User: The target is a DUF2199 domain-containing protein from Bacteroidota, possibly just one domain of it. Where does this nanobody sit on it?

Target: MPLCFGNEYPAYYYAVPPDEREQRIEYGGSWCYVDEEHFFHRGRLTIPIIDYHEDLVFNVWTTISEDNFCLRMDLWEDPNRINQEPYFGWMQTDVPTYGKTISLKTIAIEQELGLIPEIKMIEENHPLTLDQENGITFEKATAIVNEIMKIQHGKS

Starting nanobody: QVQLQESGGGLVQAGGSLRLSCAASGSRVRVSYIGWYRQAPGKEREFVAAISWIGRTDYADSVKGRFTISRDNAKNTVYLQMNSLKPEDTAVYYCAVIRRRDFEVLYWGQGTQVTVSS

The predicted pose of the binder on its target:
């Protein structure tokens, strides 16, 4: 059963007209900025599965301030980056089955070199926040995965 | 507030080389598109070259193949290597912070004189 899903770009990427993207966007796989003004980075949103040995994972995009973006780039190959305070951001991915998740509040927590940050939801009373905080059963995880696969299969 | 400090100008014989430097400091310079303009006596300022934070370059046609722009992000410094210099390259060279989408200059340096003698 696939337990990892993700999007290639932040939502803001698609707001830029396609014929303007080359001029206005710089992209590095796990980071992106637009007009030297709007900054984004990719993170790993983990939902614990209480009664299983693996977790449900979404690779998501969140905003990041210019200052924190530059700090992350300065520390890109520094193993001490794991000691940084978390980076605030706004969600830039609609997480499947969780309704509207764009613009929800997040923090990004640096990980070991070679890993993208872990994303923690801090938006109160949202189903995604509650599931991440409390974990989900394997039965619920299976239901979520089946729903995502129906959506993807219906589009193929 | 952004400060741009140019250096490396001077007098050189035709066919020679010079390397200009621009040290940038202040807020919001790290991801800036930085480059060079020049102004010869009695002429308007003209674009020479620019480089993005990730290393994407643009050059004026008149300098392609002779000038190379590079960037050291750790030092926040941009370099212009000028080879095969000609008397028509004589100008004041200005470092500039440029908005890449439309090439509007947001900040100018003070300029450094380059003089190429025949």
């Amino acid at each position: 059963m696939p337990l990892c899903f993700g999007n290639e770009y932040p939502a803001y990427y698609y707001a830029v007209p396609p014929d303007e993207r080359e001029q206005r966007i710089e992209y590095g796989g796990s980071w992106c900025y637009v007009d030297e003004e709007h900054f984004f980075h990719r993170g790993r949103l983990t939902i614990p599965i209480i009664d299983y040995h693996e977790d449900l994972v979404f690779n998501v995009w969140t905003t990041i301030s210019e200052d924190n973006f530059c700090l992350r780039m300065d520390l890109w190959e520094d193993p001490n980056r794991i000691n940084q305070e978390p980076y605030f951001g706004w969600m830039q991915t609609d997480v499947p089955t969780y309704g509207k998740t764009i613009s929800l509040k997040t923090i990004a927590i640096e990980q070991e070199l070679g890993l993208i940050p872990e994303i923690k939801m801090i938006e109160e009373n949202h189903p995604l926040t509650l599931d991440q905080e409390n974990g989900i059963t394997f039965e619920k995880a299976t239901a979520i995965v089946n729903e995502i696969m129906k959506i993807q299969h219906g589009k193929s | 507030q952004v400060q741009l400090q140019e250096s490396g100008g001077g007098l050189v014989q035709a066919g020679g080389s010079l390397r200009l430097s621009c040290a940038a400091s202040g807020s919001r310079v790290r991801v800036s598109y930085i480059g060079w303009y020049r102004q010869a006596p009695g002429k308007e300022r003209e674009f020479v070259a620019a480089i993005s934070w990730i290393g994407r370059t643009d050059y004026a046609d008149s300098v392609k193949g002779r000038f190379t722009i590079s960037r050291d992000n750790a030092k926040n410094t941009v370099y212009l290597q000028m080879n095969s210099l000609k008397p028509e390259d004589t100008a004041v060279y200005y470092c500039a912070v440029i908005r890449r989408r439309d090439f509007e200059v947001l900040y100018w340096g003070q300029g450094t004189q380059v003089t190429v003698s025949s």

Expert: The site is largely acidic. It spans the target's helical residues 22–24 and several between Glu66 and Asp74, strand residues including Glu26, Trp31, Tyr33, Glu37 and Phe39, and loop residues Asp35 and Glu36. Numbering is sequential along each chain, not an antibody scheme. All structures and outcomes here are computed, not measured.

User: With the starting nanobody as the reference, what does Phe103Leu in CDR3 do?

Expert: It is disfavored by the calculation. Phe103 only grazes the target's Gln23, and the leucine variant has no reliable pose. So faint a contact hardly explains the result.

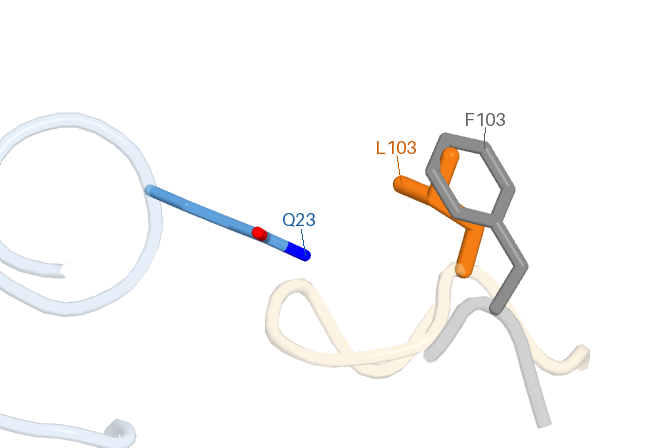
Phe103Leu near the target's Gln23, with the old side chain gray, the new one orange and target residues blue. Only one of the repeated predictions is pictured each time, with dashes for its possible hydrogen bonds; only those that persist from model to model count as bonds in the text.

User: What if Phe103Leu comes with Ile54Val in CDR2?

Expert: The pair is predicted to improve binding and becomes the reference. Val54 keeps isoleucine's packing on the target's Glu26 and Trp31 and adds Tyr33, while Leu103 still grazes Gln23. The binder's Arg100 gains a salt bridge to Glu36, and its Arg56 loses one to Glu22. Given the first round, the smaller valine probably makes the difference.

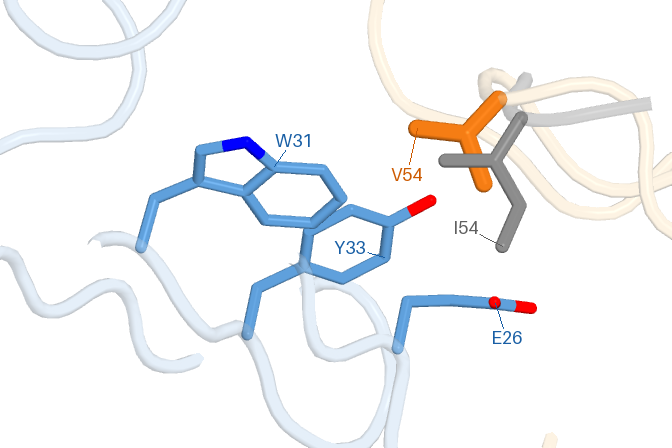
Ile54Val with the target's Glu26, Trp31 and Tyr33.

User: How about Ser32Ala with Tyr33Asn in CDR1?

Expert: The calculation strongly disfavors them. Both original residues only brush the target's Glu36, yet the variant has no dependable placement. They may support the loop's shape, but the contacts leave this unexplained.

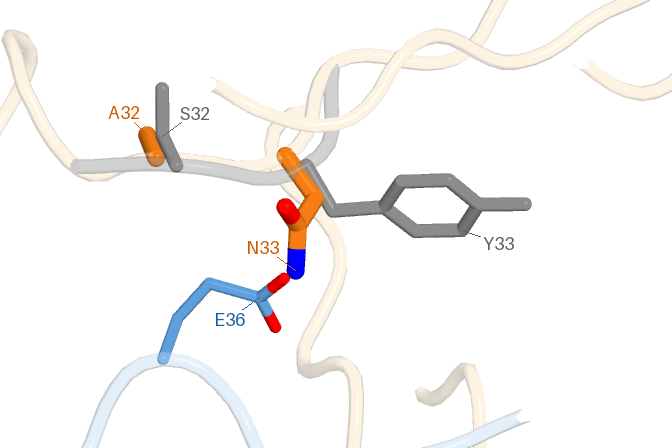
Ser32Ala and Tyr33Asn, overlaid on the earlier pose, near the target's Glu36.

User: And Arg100Tyr in CDR3?

Expert: It is predicted to impair binding greatly. Arg100 hydrogen-bonds with the target's Gln23 and forms salt bridges to Glu26 and Glu36. Neutral tyrosine cannot pair with those charges, which may be why no convincing pose emerges.

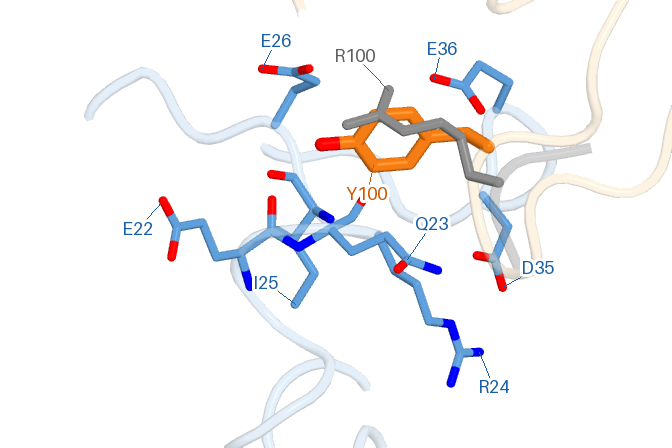
Arg100Tyr, overlaid on the earlier pose, near the target's Gln23, Glu26 and Glu36.

User: What about Arg100Lys with Arg30Val in CDR1?

Expert: These are heavily disfavored by the calculation, and the pose is uncertain. Arg30 lies against the target's Cys70 and pairs with Asp74, a salt bridge valine cannot make. Lys100 keeps the charge but lacks arginine's broad hydrogen-bonding tip. Either could be responsible.

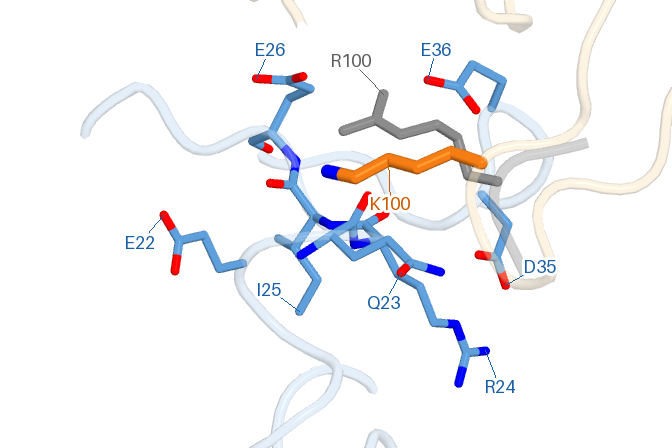
Arg100Lys, overlaid on the earlier pose, near the target's Gln23, Glu26 and Glu36.

User: What happens with Val31His, Ser32His and Leu103Asn?

Expert: Predicted binding is much impaired, with no trustworthy pose. Val31 nestles among the target's Tyr33, Glu36, Phe39 and Glu66, where a larger, polar histidine may not fit. The binder's Ser32 and Leu103 make only glancing contacts, but their substitutions could contribute too.

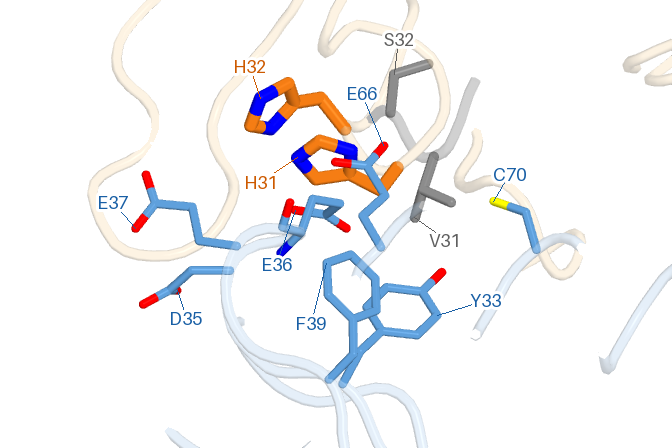
Val31His and Ser32His, overlaid on the earlier pose, near the target's Tyr33, Glu36, Phe39 and Glu66.

User: How does Arg56Gln in CDR2 fare?

Expert: It is strongly disfavored by the calculation. Arg56 hydrogen-bonds to the target's Glu22 backbone and makes a salt bridge to Glu26. Glutamine can donate hydrogen bonds but is shorter and uncharged, and the variant cannot be placed reliably, suggesting that polarity alone is insufficient.

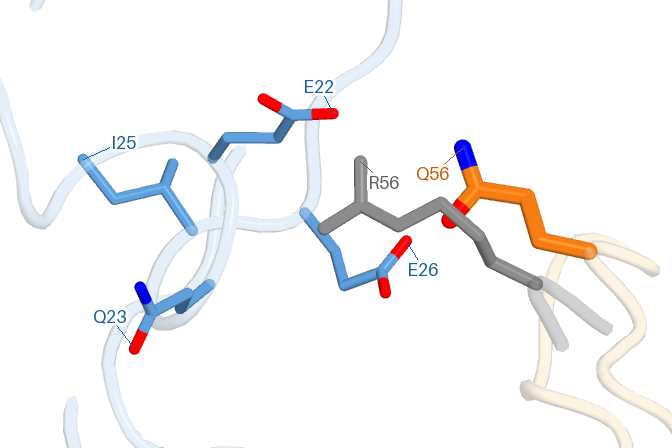
Arg56Gln with the target's Glu22 and Glu26.

User: And Arg101Tyr in CDR3?

Expert: The calculation disfavors it by a wide margin. Arg101 forms a salt bridge with the target's Glu37. Tyrosine removes that charge pairing, a plausible reason why no clear pose remains.

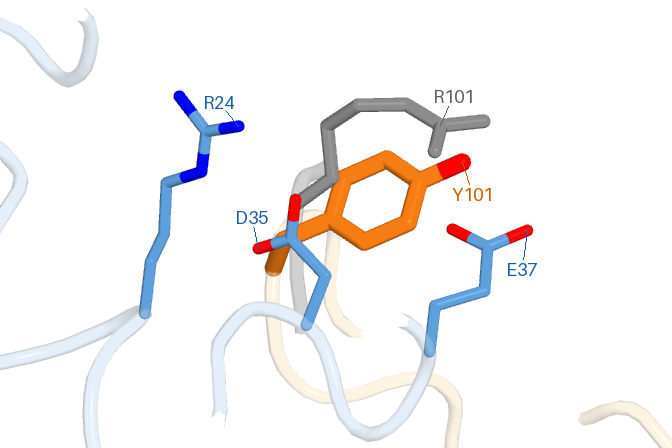
Arg101Tyr with the target's Arg24, Asp35 and Glu37.

User: What does Arg28Ser in CDR1 do?

Expert: It is predicted to improve binding greatly and becomes the reference. Arg28 pairs with the target's Glu66 in the starting design, but has no stable contact by this round, and neither does serine. The contacts therefore do not explain the gain.

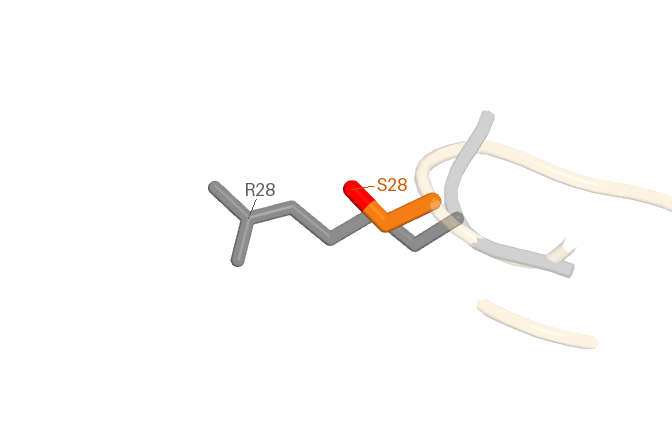
Arg28Ser, with no target residue close enough to draw.

User: How about Asp102Thr in CDR3?

Expert: This substitution is predicted to impair binding severely. Asp102 has no persistent contact with the target, yet the threonine variant lacks a reliable pose. Aspartate might hold the loop in shape, though the interface offers no explanation.

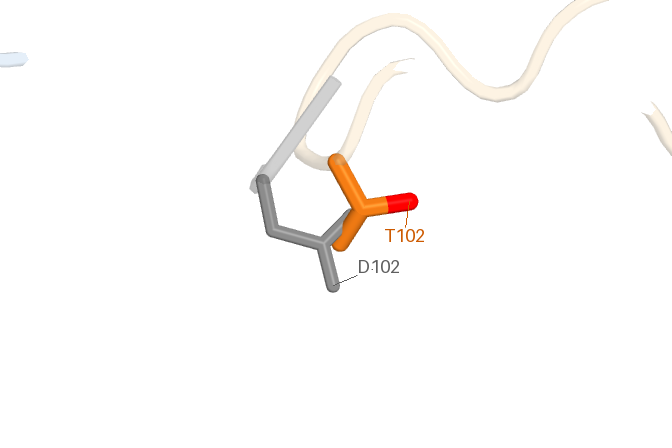
Asp102Thr, with no target residue close enough to draw.

User: What about Val31Ala with Arg101Ser?

Expert: Together they are strongly disfavored by the calculation, leaving the placement uncertain. In this reference, Val31 keeps its packing and hydrogen-bonds through its backbone to the target's Glu66. Arg101 pairs with the target's Asp35 and Glu37, despite lying against the like-charged Arg24. Alanine offers less packing surface and serine no charge, so both may cost something.

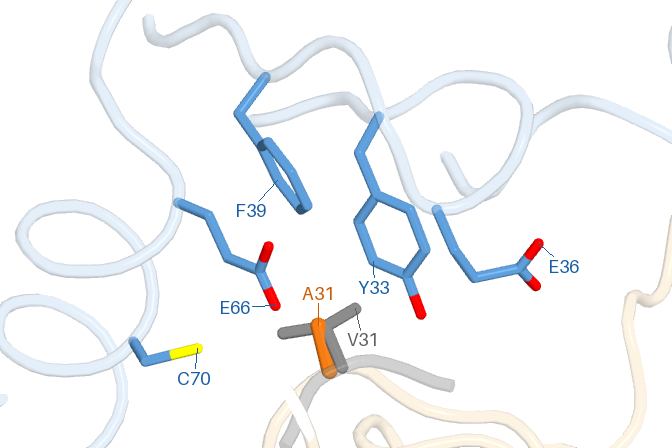
Val31Ala with the target's Tyr33, Glu36, Phe39 and Glu66.

User: And Arg101Trp with Leu103Ser?

Expert: They are predicted to impair binding substantially. Trp101 rests against the target's Arg24 and Asp35, but the salt bridges to Asp35 and Glu37 disappear. Ser103 gives up leucine's packing on the target's Gln23, and the binder's Val31 loses its hydrogen bond to Glu66. Relieving the repulsion from Arg24 apparently cannot offset these combined losses.

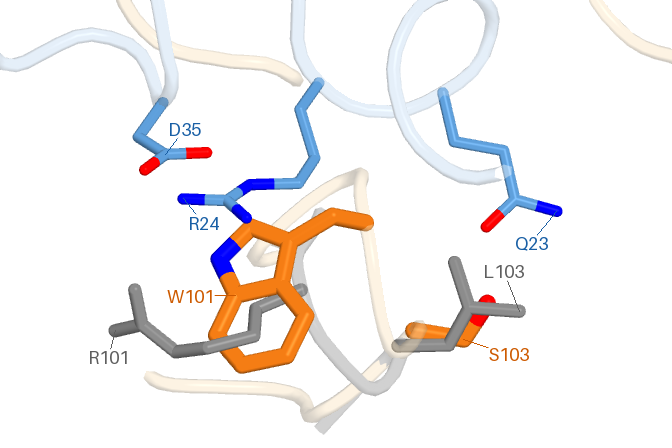
Arg101Trp and Leu103Ser, with the old binder overlaid on the new pose, near the target's Gln23, Arg24 and Asp35.

User: What comes of Val54Leu with Arg56Tyr?

Expert: The calculation heavily disfavors the pair and finds no convincing pose. Leucine may crowd valine's seat on the target's Glu26, Trp31 and Tyr33, while tyrosine cannot keep the salt bridge from Arg56 to Glu26. Their effects cannot be separated.

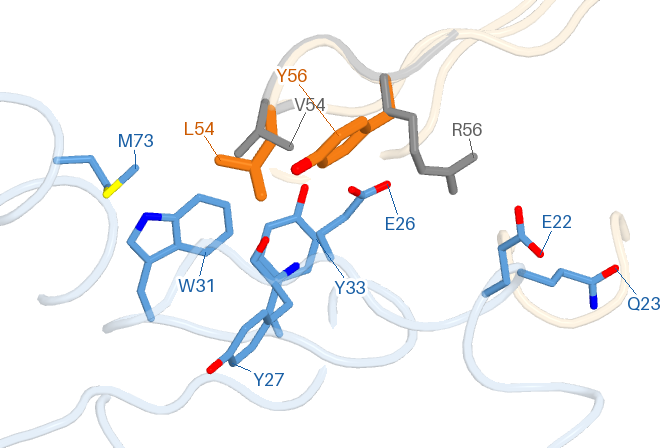
Val54Leu and Arg56Tyr, overlaid on the earlier pose, near the target's Glu26, Trp31 and Tyr33.

User: And Arg56Leu alone?

Expert: Predicted binding is again greatly impaired, without a dependable pose. Leucine might mimic arginine's packing on the target's Glu26, but not its salt bridge. Together with the glutamine and tyrosine variants, this suggests a need for positive charge here.

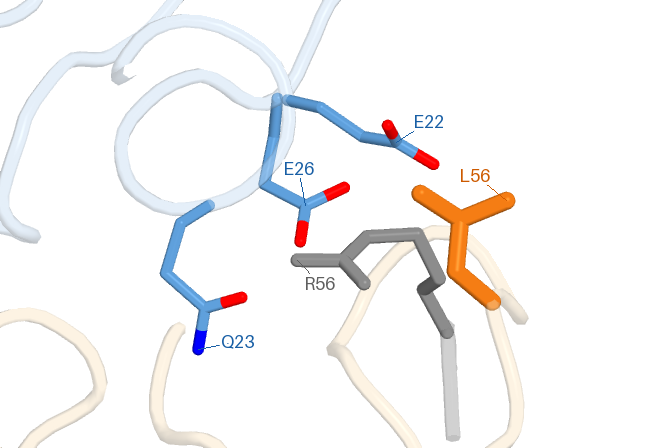
Arg56Leu with the target's Glu22 and Glu26.

User: How do Trp53Phe, Val54Thr and Asp102Thr fare?

Expert: They are strongly disfavored by the calculation, with no settled placement. Trp53, in CDR2, lies on the target's Phe69, Cys70 and Met73. Phenylalanine shrinks that ring, and Thr54 brings a hydroxyl to the neighboring aromatic patch. However, Asp102Thr alone is already strongly disfavored, so this round says little about either.

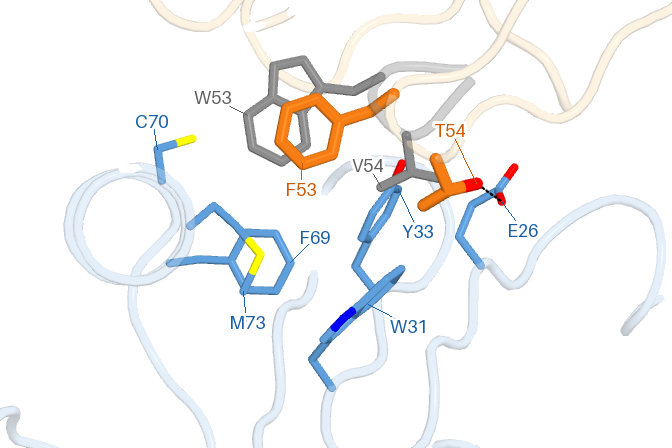
Trp53Phe and Val54Thr with the target's Trp31, Tyr33, Phe69 and Met73.

User: What does Arg30Gly do?

Expert: It is predicted to impair binding sharply, and the pose becomes unreliable. Glycine has no side chain to lie on the target's Cys70 or pair with Asp74, and it may loosen the loop. Arg30 thus appears to be an anchor.

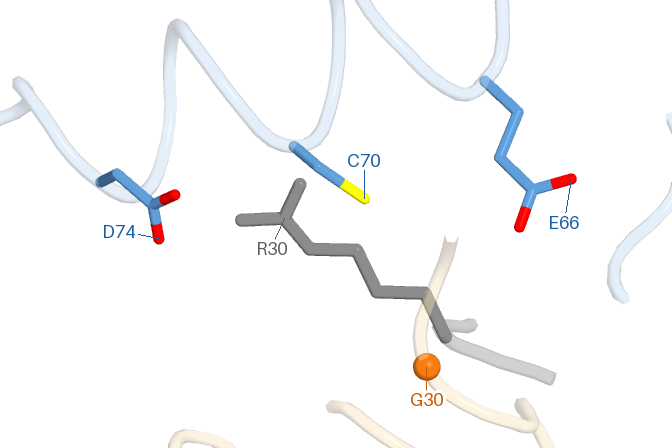
Arg30Gly, overlaid on the earlier pose, near the target's Cys70 and Asp74.

User: What about Arg30Lys, Ser32Glu and Arg100Lys?

Expert: The calculation disfavors them strongly and gives no clear pose. The lysines keep their charge but may not reproduce arginine's pairing with the target's Asp74, Glu26 and Glu36. Glu32 also puts a negative charge where serine skims the target's Glu36, so the lysines cannot be singled out.

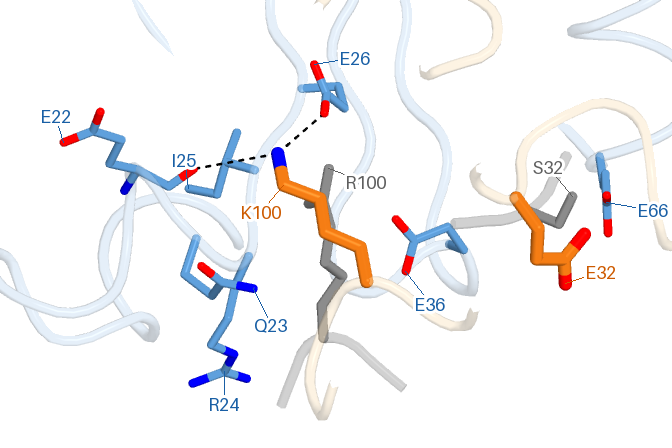
Arg100Lys and Ser32Glu with the target's Gln23, Glu26, Glu36 and Glu66.

User: And Trp53Met with Arg99Lys and Leu106Pro in CDR3?

Expert: These are favored by the calculation and become the reference. Flexible Met53 keeps tryptophan's contact with the target's Phe69, trading Cys70 and Met73 for Tyr33. Lys99 forms a salt bridge to the target's Glu37, which arginine only grazes. Position 106 has no steady contact either way.

The binder's Ser28 and Arg56 gain hydrogen bonds to Glu66 and the Glu22 backbone, respectively. Its Val31 loses the Tyr33 packing and Glu66 hydrogen bond, and its Ser52 loses a hydrogen bond to Glu26. No single substitution can take the credit.

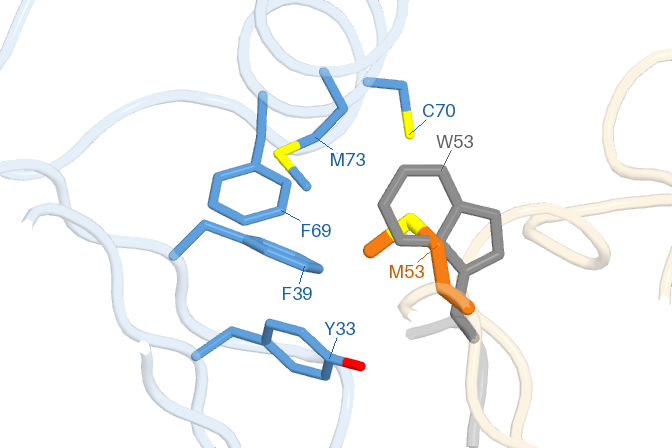
Trp53Met with the target's Tyr33, Phe69, Cys70 and Met73.

User: Which design is best overall?

Expert: The one carrying Arg28Ser, Trp53Met, Ile54Val, Arg99Lys, Phe103Leu and Leu106Pro. It is strongly favored over the start by the calculation, and its interface is modelled with confidence.

Final nanobody: QVQLQESGGGLVQAGGSLRLSCAASGSSVRVSYIGWYRQAPGKEREFVAAISMVGRTDYADSVKGRFTISRDNAKNTVYLQMNSLKPEDTAVYYCAVIKRRDLEVPYWGQGTQVTVSS

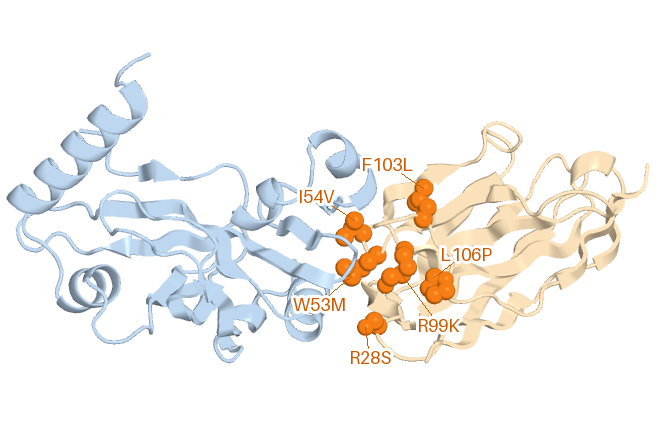
The final complex, with the target pale blue, the binder pale orange and side chains differing from the start as orange spheres.

User: What does this target want from a binder?

Expert: The predictions favor positive side chains that reach its carboxylates: the binder's Arg30 to Asp74, Arg56 to Glu26, Arg100 to Glu26 and Glu36, and Arg101 to Asp35 or Glu37. Lys99 may add to this at Glu37. Position 28 does better with serine than arginine, so positive charge does not help everywhere.

They also favor modest hydrophobic side chains on the target's aromatic patch: the binder's Val31 on Phe39, Val54 on Trp31 and Tyr33, and Met53 on Tyr33 and Phe69, although these are only varied in combinations.

The predictions argue against neutral replacements at binder positions 30, 56, 100 and 101, and give no support for lysine at 30 or 100. They also favor keeping the binder's Asp102 and, less certainly, its Ser32 and Tyr33, even though these make little or no contact with the target.